# Reshaping a Minibinder Against a Xylanase Domain

The starting design is a 66-residue minibinder that lays one strand and two helices against the CBM-cenC domain of Arabidopsis thaliana endo-1,4-beta-xylanase 3.

Target: KIILNPNFEDGLNNWTGRACKIVLHESMDSGKIVPLSGKVFAAATQRKDTWNGIQQEISGRFRRKRVYEVTAVVRIFGNNVTSATVQATLWVLNANKREQYIVIANVQATDKNWVELKGKFVIHGSPSRVILYLEGPP

Starting binder: MLAALRAIGYDPDDPDDREVILEFYEEVREELRRARRSRRASSAELAGLAEQLAVARELADEVLSN

Here is the predicted structure of the unmutated complex.
């Protein structure tokens, strides 16, 4: 498996913020926001740009001759945003130190319900680092 | 906000995974075609899709050759 701690049962282990802070919640908005399944969800706070979001480094855990299908359950929150694109992106650092960005998928998410983001990717070559991260509204 | 994120791997050598791998190849082909026709796609985005397509094609060829 290439994604560790996929539902936050181990707290924030294996997850960090990409230029932002990540906080776990059992509920938000006075109980109006609860996880679709499970006990907790992660919220990205202190975001200043679209590419700030929750991330996990997956370097070394994937196989080259495999197609991976990512499924993520996402939602947005904020008084000024009711609908926005959420995207899952890979940042890839190749052995020659060149950077590459691979879009896995995007979805129109809302502040009213959880939605599913689903997409596939493959890895070319033997990159030195690979990070999966979420992007959101400005 | 993220409640869960997981990934499933598909193997070109597994007959149960053949359809998914062939579908992926067609999906990447279409995405690259659209991106090349878009005036908004960056050279980095196009390069990334091209690499994805090269690997996807290799896997699809492996599936079709048995």
């Amino acid at each position: 498996k290439i994604i560790l701690n996929p539902n936050f049962e181990d707290g924030l282990n294996n997850w960090t913020g990409r230029a932002c802070k990540i906080v776990l919640h059992e509920s938000m908005d006075s109980g109006k926001i609860v996880p679709l399944s499970g006990k907790v969800f992660a919220a990205a706070t202190q975001r200043k740009d679209t590419w700030n979001g929750i991330q996990q480094e997956i370097s070394g855990r994937f196989r080259r001759k495999r197609v991976y299908e990512v499924t993520a359950v996402v939602r947005i929150f904020g008084n000024n945003v009711t609908s926005a694109t959420v995207q899952a992106t890979l940042w890839v650092l190749n052995a020659n130190k060149r950077e590459q960005y691979i879009v896995i998928a995007n979805v129109q998410a809302t502040d009213k319900n959880w939605v599913e983001l689903k997409g596939k990717f493959v890895i070319h070559g033997s990159p030195s680092r690979v990070i999966l991260y979420l992007e959101g509204p400005p | 906000m993220l409640a869960a994120l997981r990934a499933i791997g598909y193997d070109p050598d597994d007959p149960d995974d053949r359809e998914v791998i062939l579908e992926f190849y067609e999906e990447v082909r279409e995405e690259l075609r659209r991106a090349r026709r878009s005036r908004r796609a960056s050279s980095a985005e196009l390069a990334g899709l091209a690499e994805q397509l090269a690997v996807a094609r290799e896997l699809a060829d492996e599936v079709l050759s048995n």

The binder's strand pairs with the target's backbone, while its Met1, Leu2 and Leu5 settle among hydrophobic side chains. Phe24 on its first helix and Gln52 and Val55 on its second gather around target Val122. All structures and binding changes here come from computation, not experiment.

Each round makes substitutions in the parent sequence, the best binder so far.

## Round 1

What follows from Pro12Leu in the loop and Phe24Glu in the first helix?

Prediction: The variant scores far below the parent sequence and cannot be placed reliably. Pro12 only grazes the target, whereas Phe24 covers target Val67, Lys120, Phe121 and Val122, a largely nonpolar patch that probably suits a carboxylate poorly.

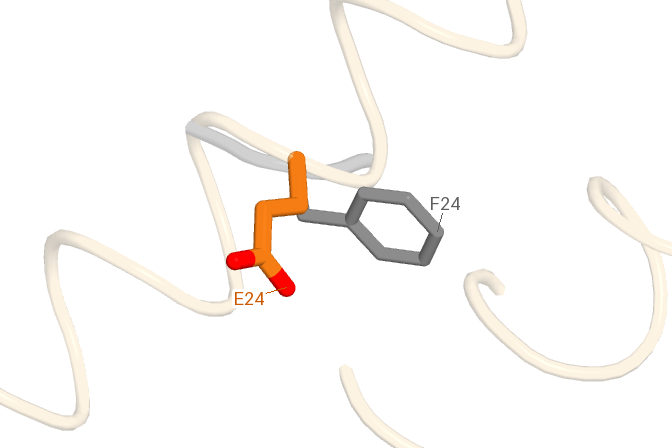
Phe24Glu, with the old binder overlaid on the new pose, has its old side chain gray and its new one orange; target residues, blue elsewhere, are too distant to draw. These views use one predicted model apiece and draw its polar contacts as dashes; the text goes by what most predictions agree on, which may be fewer bonds.

## Round 2

Do Ile8Thr in the strand and Ala44Arg in the second helix matter?

Prediction: The predicted effect is about neutral. Position 8 holds target Glu69 through its backbone with either side chain. Arg44 adds a salt bridge to target Glu99, without evident net benefit.

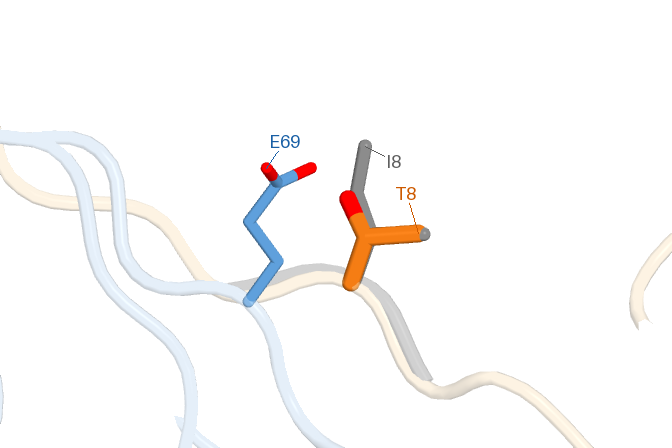
Ile8Thr beside target Glu69.

## Round 3

What about Leu5Met, Ile8Val and Val55Ala?

Prediction: They score about level with the parent sequence. Flexible Met5 keeps leucine's hydrophobic neighbours and also reaches target Leu134, while the smaller Val8 and Ala55 retain the old contacts.

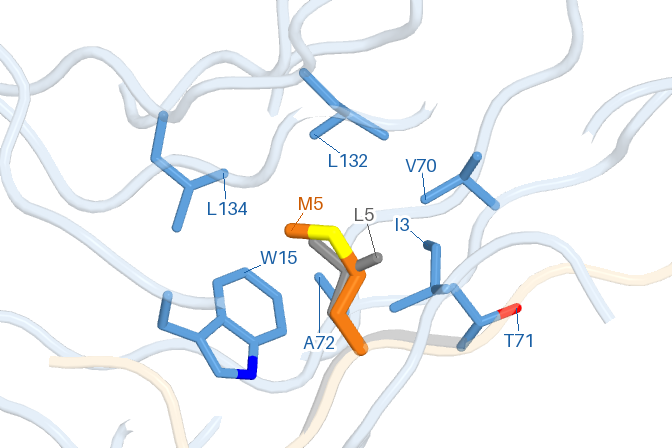
Leu5Met among target Trp15, Leu132 and Leu134.

## Round 4

How do three smaller residues, Met1Ala, Ala4Gly and Glu51Ser, fare?

Prediction: Modelled binding hardly changes. Ala1 gives up target Met28, Ile33 and Ala43, but Gly4 and Ser51 preserve their hydrogen bonds. New contact between binder Ala44 and target Tyr101 may compensate.

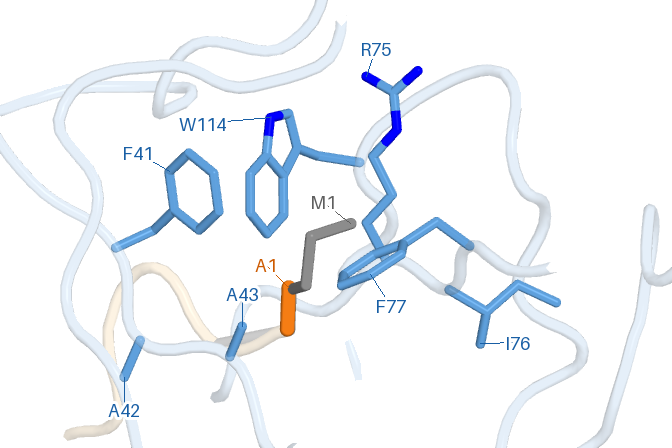
Met1Ala near target Phe41, Phe77 and Trp114.

## Round 5

And if Ala3Asn accompanies Ala4Gly and Glu51Ser?

Prediction: The trio is predicted to boost binding and enters the parent sequence. Ala3 touches only target Val73 and Trp114; asparagine also hydrogen-bonds to the backbone of target loop residues Leu36, Ser37 and Val40. Its amide plausibly helps, although it is never tested alone.

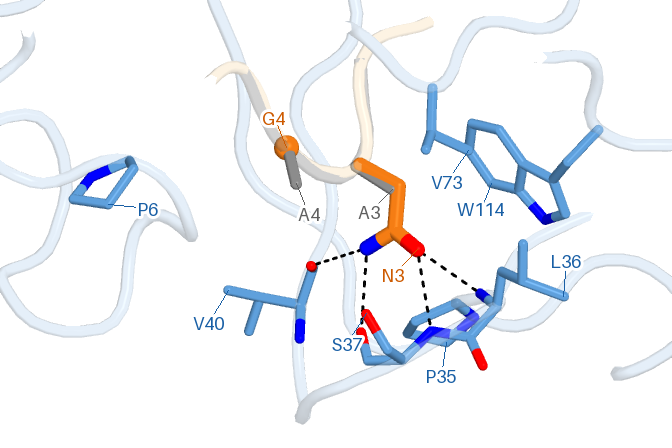
Ala3Asn and Ala4Gly with target Leu36, Ser37, Val40 and Val73.

## Round 6

How do the helices take Ile21Gln, Phe24Met and Gly48Ile?

Prediction: By the model, binding becomes far less likely, and no dependable pose emerges. Replacing Ile21 and Phe24 may undo the hydrophobic cover over target Val67, while Ile48 could crowd the surface near target Tyr101.

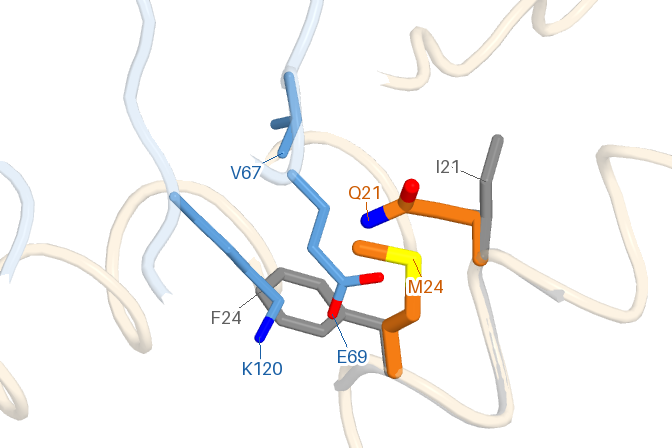
Phe24Met and Ile21Gln near target Val67, Glu69 and Lys120, with the old binder overlaid on the new pose.

## Round 7

Where do Asn3Val, Arg6Asn and Ala56Tyr lead?

Prediction: The predicted effect is strongly negative. Valine cannot make asparagine's hydrogen bonds to the target loop, and binder Gly4 switches backbone partners from target Val73 to Pro6. These shifts may outweigh Tyr56's new packing on target Val67, Lys120 and Val122.

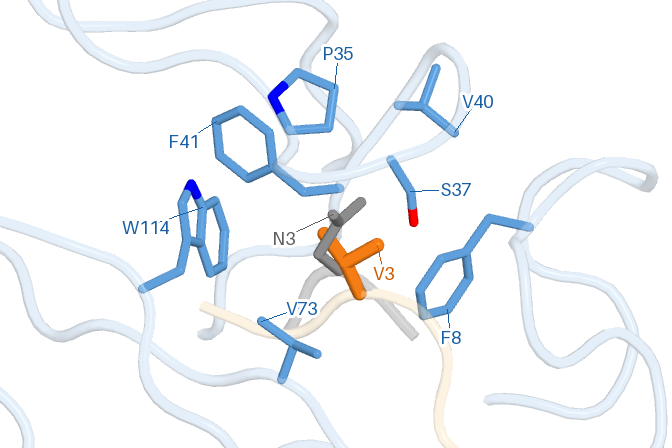
Asn3Val beside target Pro35, Phe41 and Trp114.

## Round 8

What do Gly9Leu, Asp11Tyr and Ser51Thr bring?

Prediction: They are predicted to diminish binding sharply. Leu9 gains packing and Thr51 engages target His124, but Tyr11 forfeits the salt bridge to target Arg66. That basic patch may prefer charge to bulk.

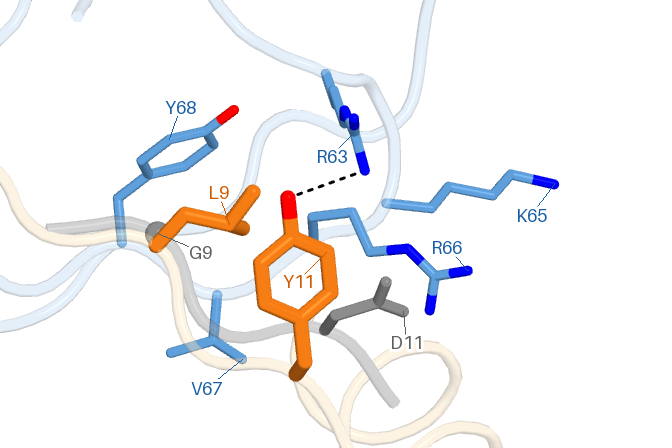
Gly9Leu and Asp11Tyr near target Arg63, Arg66 and Tyr68.

## Round 9

Do Met1Ala, Leu5Met and Glu27Arg shift the balance?

Prediction: Binding is about as likely as before, by the model. Ala1 sheds packing and Arg27 loses glutamate's salt bridge to target Lys120, perhaps offset by Met5 reaching target Leu134.

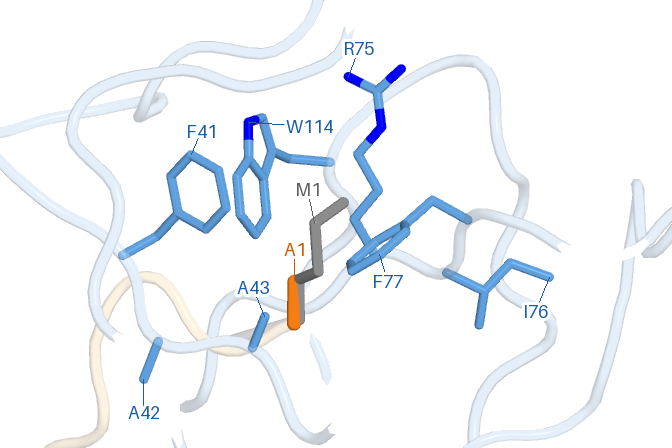
Met1Ala beside target Phe41, Phe77 and Trp114.

## Round 10

What happens with Leu2Tyr, Asn3Met and Ala56Tyr?

Prediction: This combination scores far below the parent sequence. Tyr2 loses leucine's contacts with target Phe8 and Trp15, and Met3 lacks the loop hydrogen bonds. Backbone pairing also changes at binder positions 4 and 5, suggesting a poorly seated strand despite Tyr56's added packing.

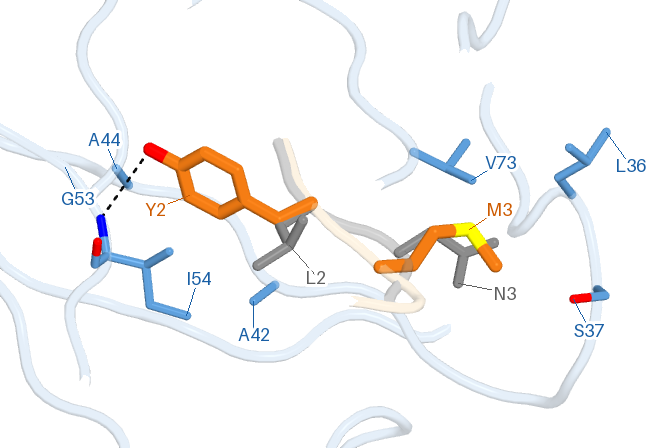
Asn3Met and Leu2Tyr with target Leu36, Ser37, Ala42 and Ile54.

## Round 11

How do Met1Ala, Gly9Glu and Val55Ala combine?

Prediction: Their predicted effect is negative. Glu9 forms salt bridges with target Arg63 and Arg66, and Ala55 keeps its neighbours. Ala1, however, packs against only target Phe41 and Trp114, which may cost more than the bridges return.

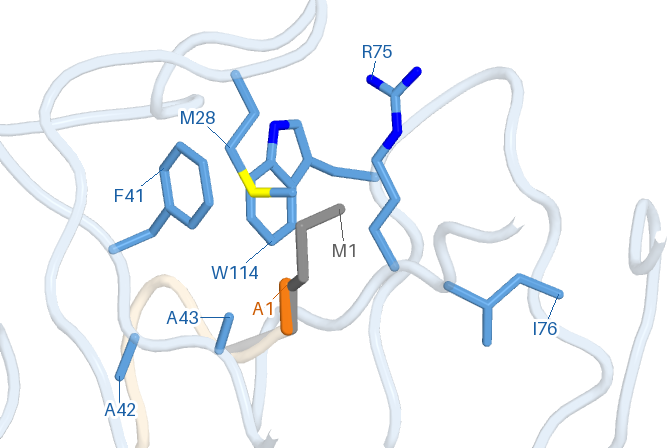
Met1Ala near target Met28, Phe41 and Trp114.

## Round 12

What if Met1Ala pairs with Asp17Ser?

Prediction: The pair is predicted to diminish binding. Position 17, in the first helix, has no lasting target contact either way, so suspicion falls on methionine's lost packing, though an indirect effect of serine remains possible.

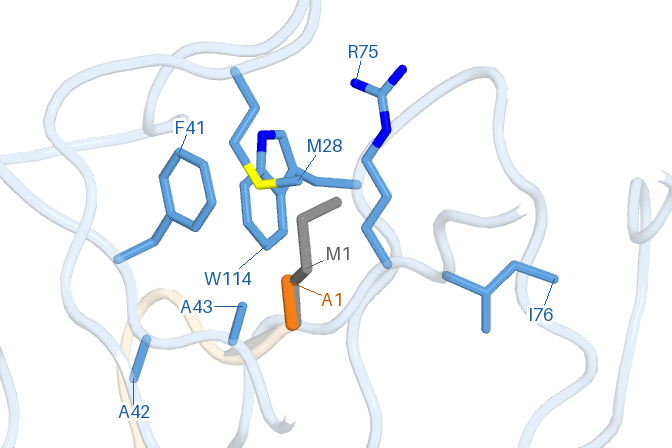
Met1Ala with target Met28, Arg75 and Trp114.

## Round 13

What comes of Leu5Met, Gly9Glu and Ala44Arg together?

Prediction: They score above the parent sequence, and all are carried forward. Met5 extends to target Leu134, Glu9 offers target Arg63 and Arg66 the opposite charge that glycine lacks, and Arg44 rests on target Tyr101. Each appears earlier in a neutral or unfavorable combination, so context seems to matter.

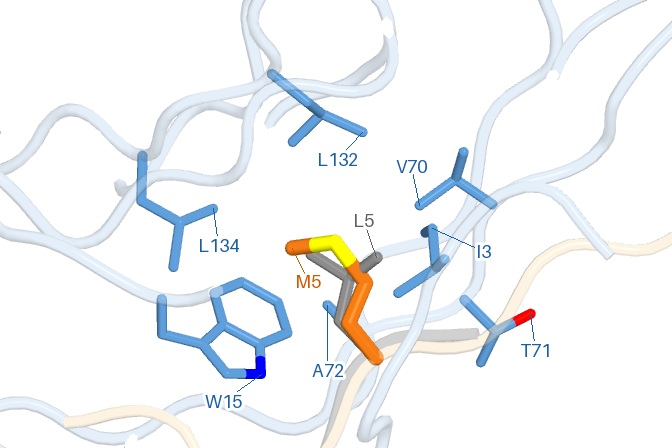
Leu5Met amid target Ile3, Trp15 and Leu134.

## Round 14

How does the strand respond to Met1Ala, Asn3Asp and Ile8Val?

Prediction: The variant is much less likely to bind, by the model. Ala1 again loses packing, and Asp3 drops the hydrogen bond to target Val40. Unlike asparagine, charged aspartate has no side-chain donor, which this loop may need.

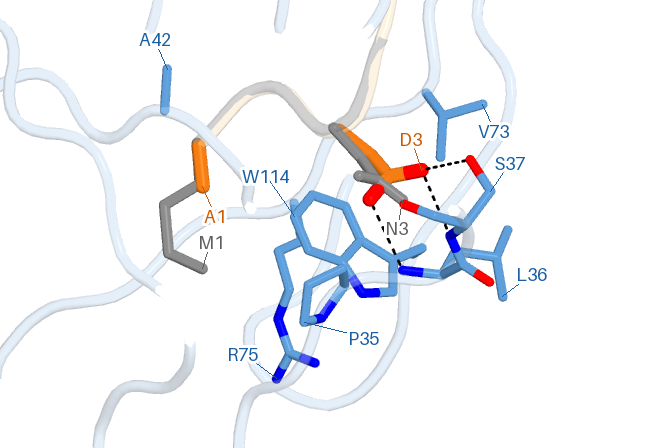
Asn3Asp and Met1Ala near target Leu36, Ser37 and Trp114.

## Round 15

What do Pro12Val and Ala47Asp do?

Prediction: The predicted effect is slightly positive, and both join the parent sequence. Valine has the backbone NH that proline lacks, and now hydrogen-bonds with the backbone of target Lys65. Where alanine only brushes target Gln100, Asp47 hydrogen-bonds to it and pairs with target Arg98.

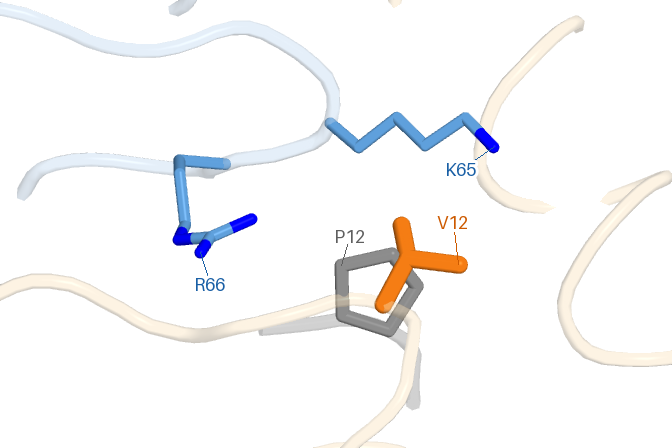
Pro12Val beside target Lys65 and Arg66.

## Round 16

What about the neighbouring substitutions Glu9Asn and Tyr10His?

Prediction: They are predicted to diminish binding greatly. Neutral Asn9 loses both arginine salt bridges, and His10 keeps a hydrogen bond to target Glu69 but no longer packs there. Binder Val12 also releases target Lys65, suggesting that this whole stretch loosens.

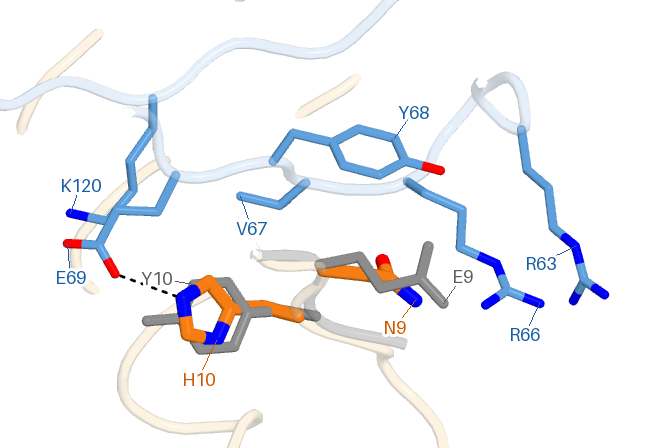
Tyr10His and Glu9Asn with target Arg63, Arg66 and Glu69.

## Round 17

How do Met1Ala and Asn3Asp fare as a pair?

Prediction: They score below the parent sequence, again losing methionine's packing and the bond to target Val40. The drop is smaller than in round 14, but the parent sequence differs, so Ile8Val cannot simply be blamed.

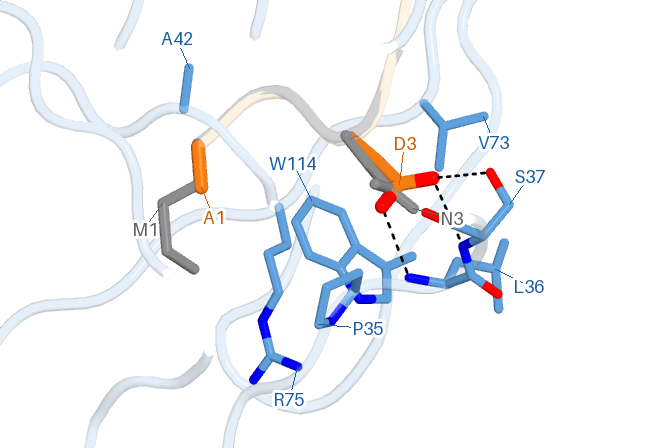
Asn3Asp and Met1Ala beside target Pro35, Ser37 and Trp114.

## Round 18

And Met1Ala with Ile8Thr and Asp17Ser?

Prediction: Computed binding is essentially unchanged. Ala1 loses packing, Thr8 keeps the backbone bond to target Glu69, and Ser17 stays off the interface. The contacts do not clearly explain the contrast with round 12.

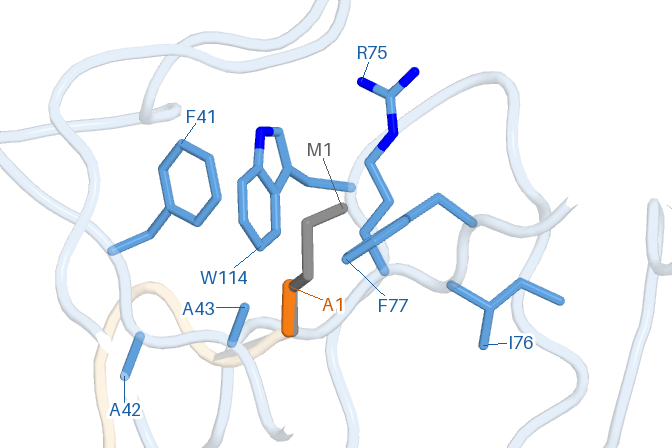
Met1Ala among target Phe41, Phe77 and Trp114.

## Round 19

What do Gln52Phe and Val55Ile do on the second helix?

Prediction: By the model, they make binding far less likely. Phe52 reaches target Ile104 but loses glutamine's hydrogen bond to the backbone of target Val122, while Ile55 keeps valine's partners. The lost bond or the added bulk could be responsible.

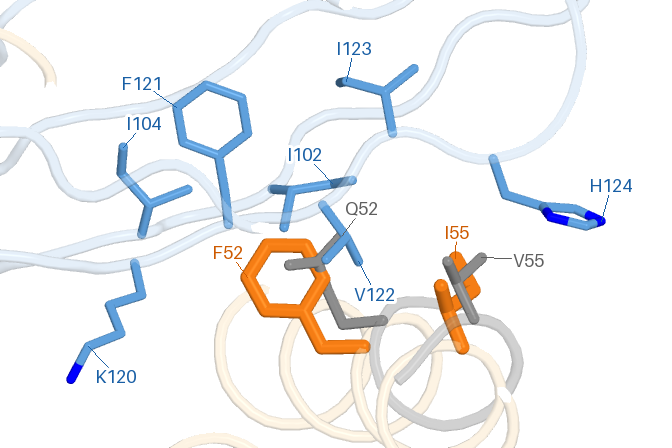
Gln52Phe and Val55Ile near target Ile102, Ile104, Val122 and His124.

## What the target wants

The best design comes from round 15 and scores far above the start. It carries Ala3Asn, Ala4Gly, Leu5Met, Gly9Glu, Pro12Val, Ala44Arg, Ala47Asp and Glu51Ser.

Final binder: MLNGMRAIEYDVDDPDDREVILEFYEEVREELRRARRSRRASSRELDGLASQLAVARELADEVLSN

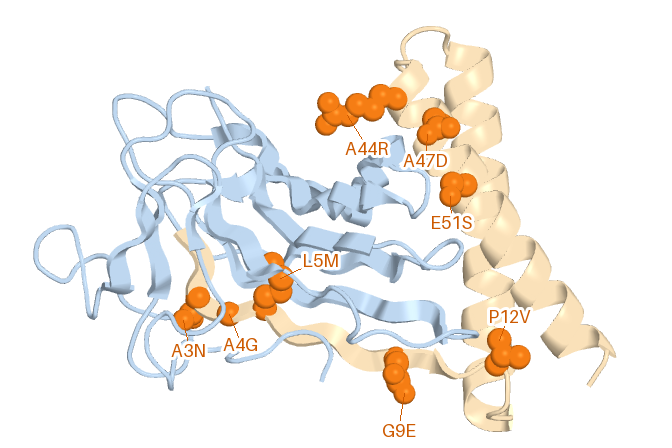
The final complex, with the target pale blue, the binder pale orange and side chains that differ from the start as orange spheres.

The predictions favor a backbone-paired strand with hydrophobic anchors: leucine at binder position 2, methionine or leucine at 5, and preferably methionine at 1, where alanine is only sometimes tolerated. They favor asparagine at 3 for the target loop, and acidic residues at 9 and 11, flanking Tyr10, for the target's arginines. Position 8, which bonds through its backbone, appears more permissive.

On the binder's helices, the favored pattern is hydrophobic Ile21 and aromatic Phe24 over target Val67, with Gln52 bonding to target Val122. Binder Val12 and Asp47 together add a little.

Because substitutions always come in groups, individual preferences remain inferences. Still, the predictions argue against making the first helix's contact face polar, replacing the amides at 3 and 52, or removing the negative charges at 9 and 11, even in exchange for extra packing.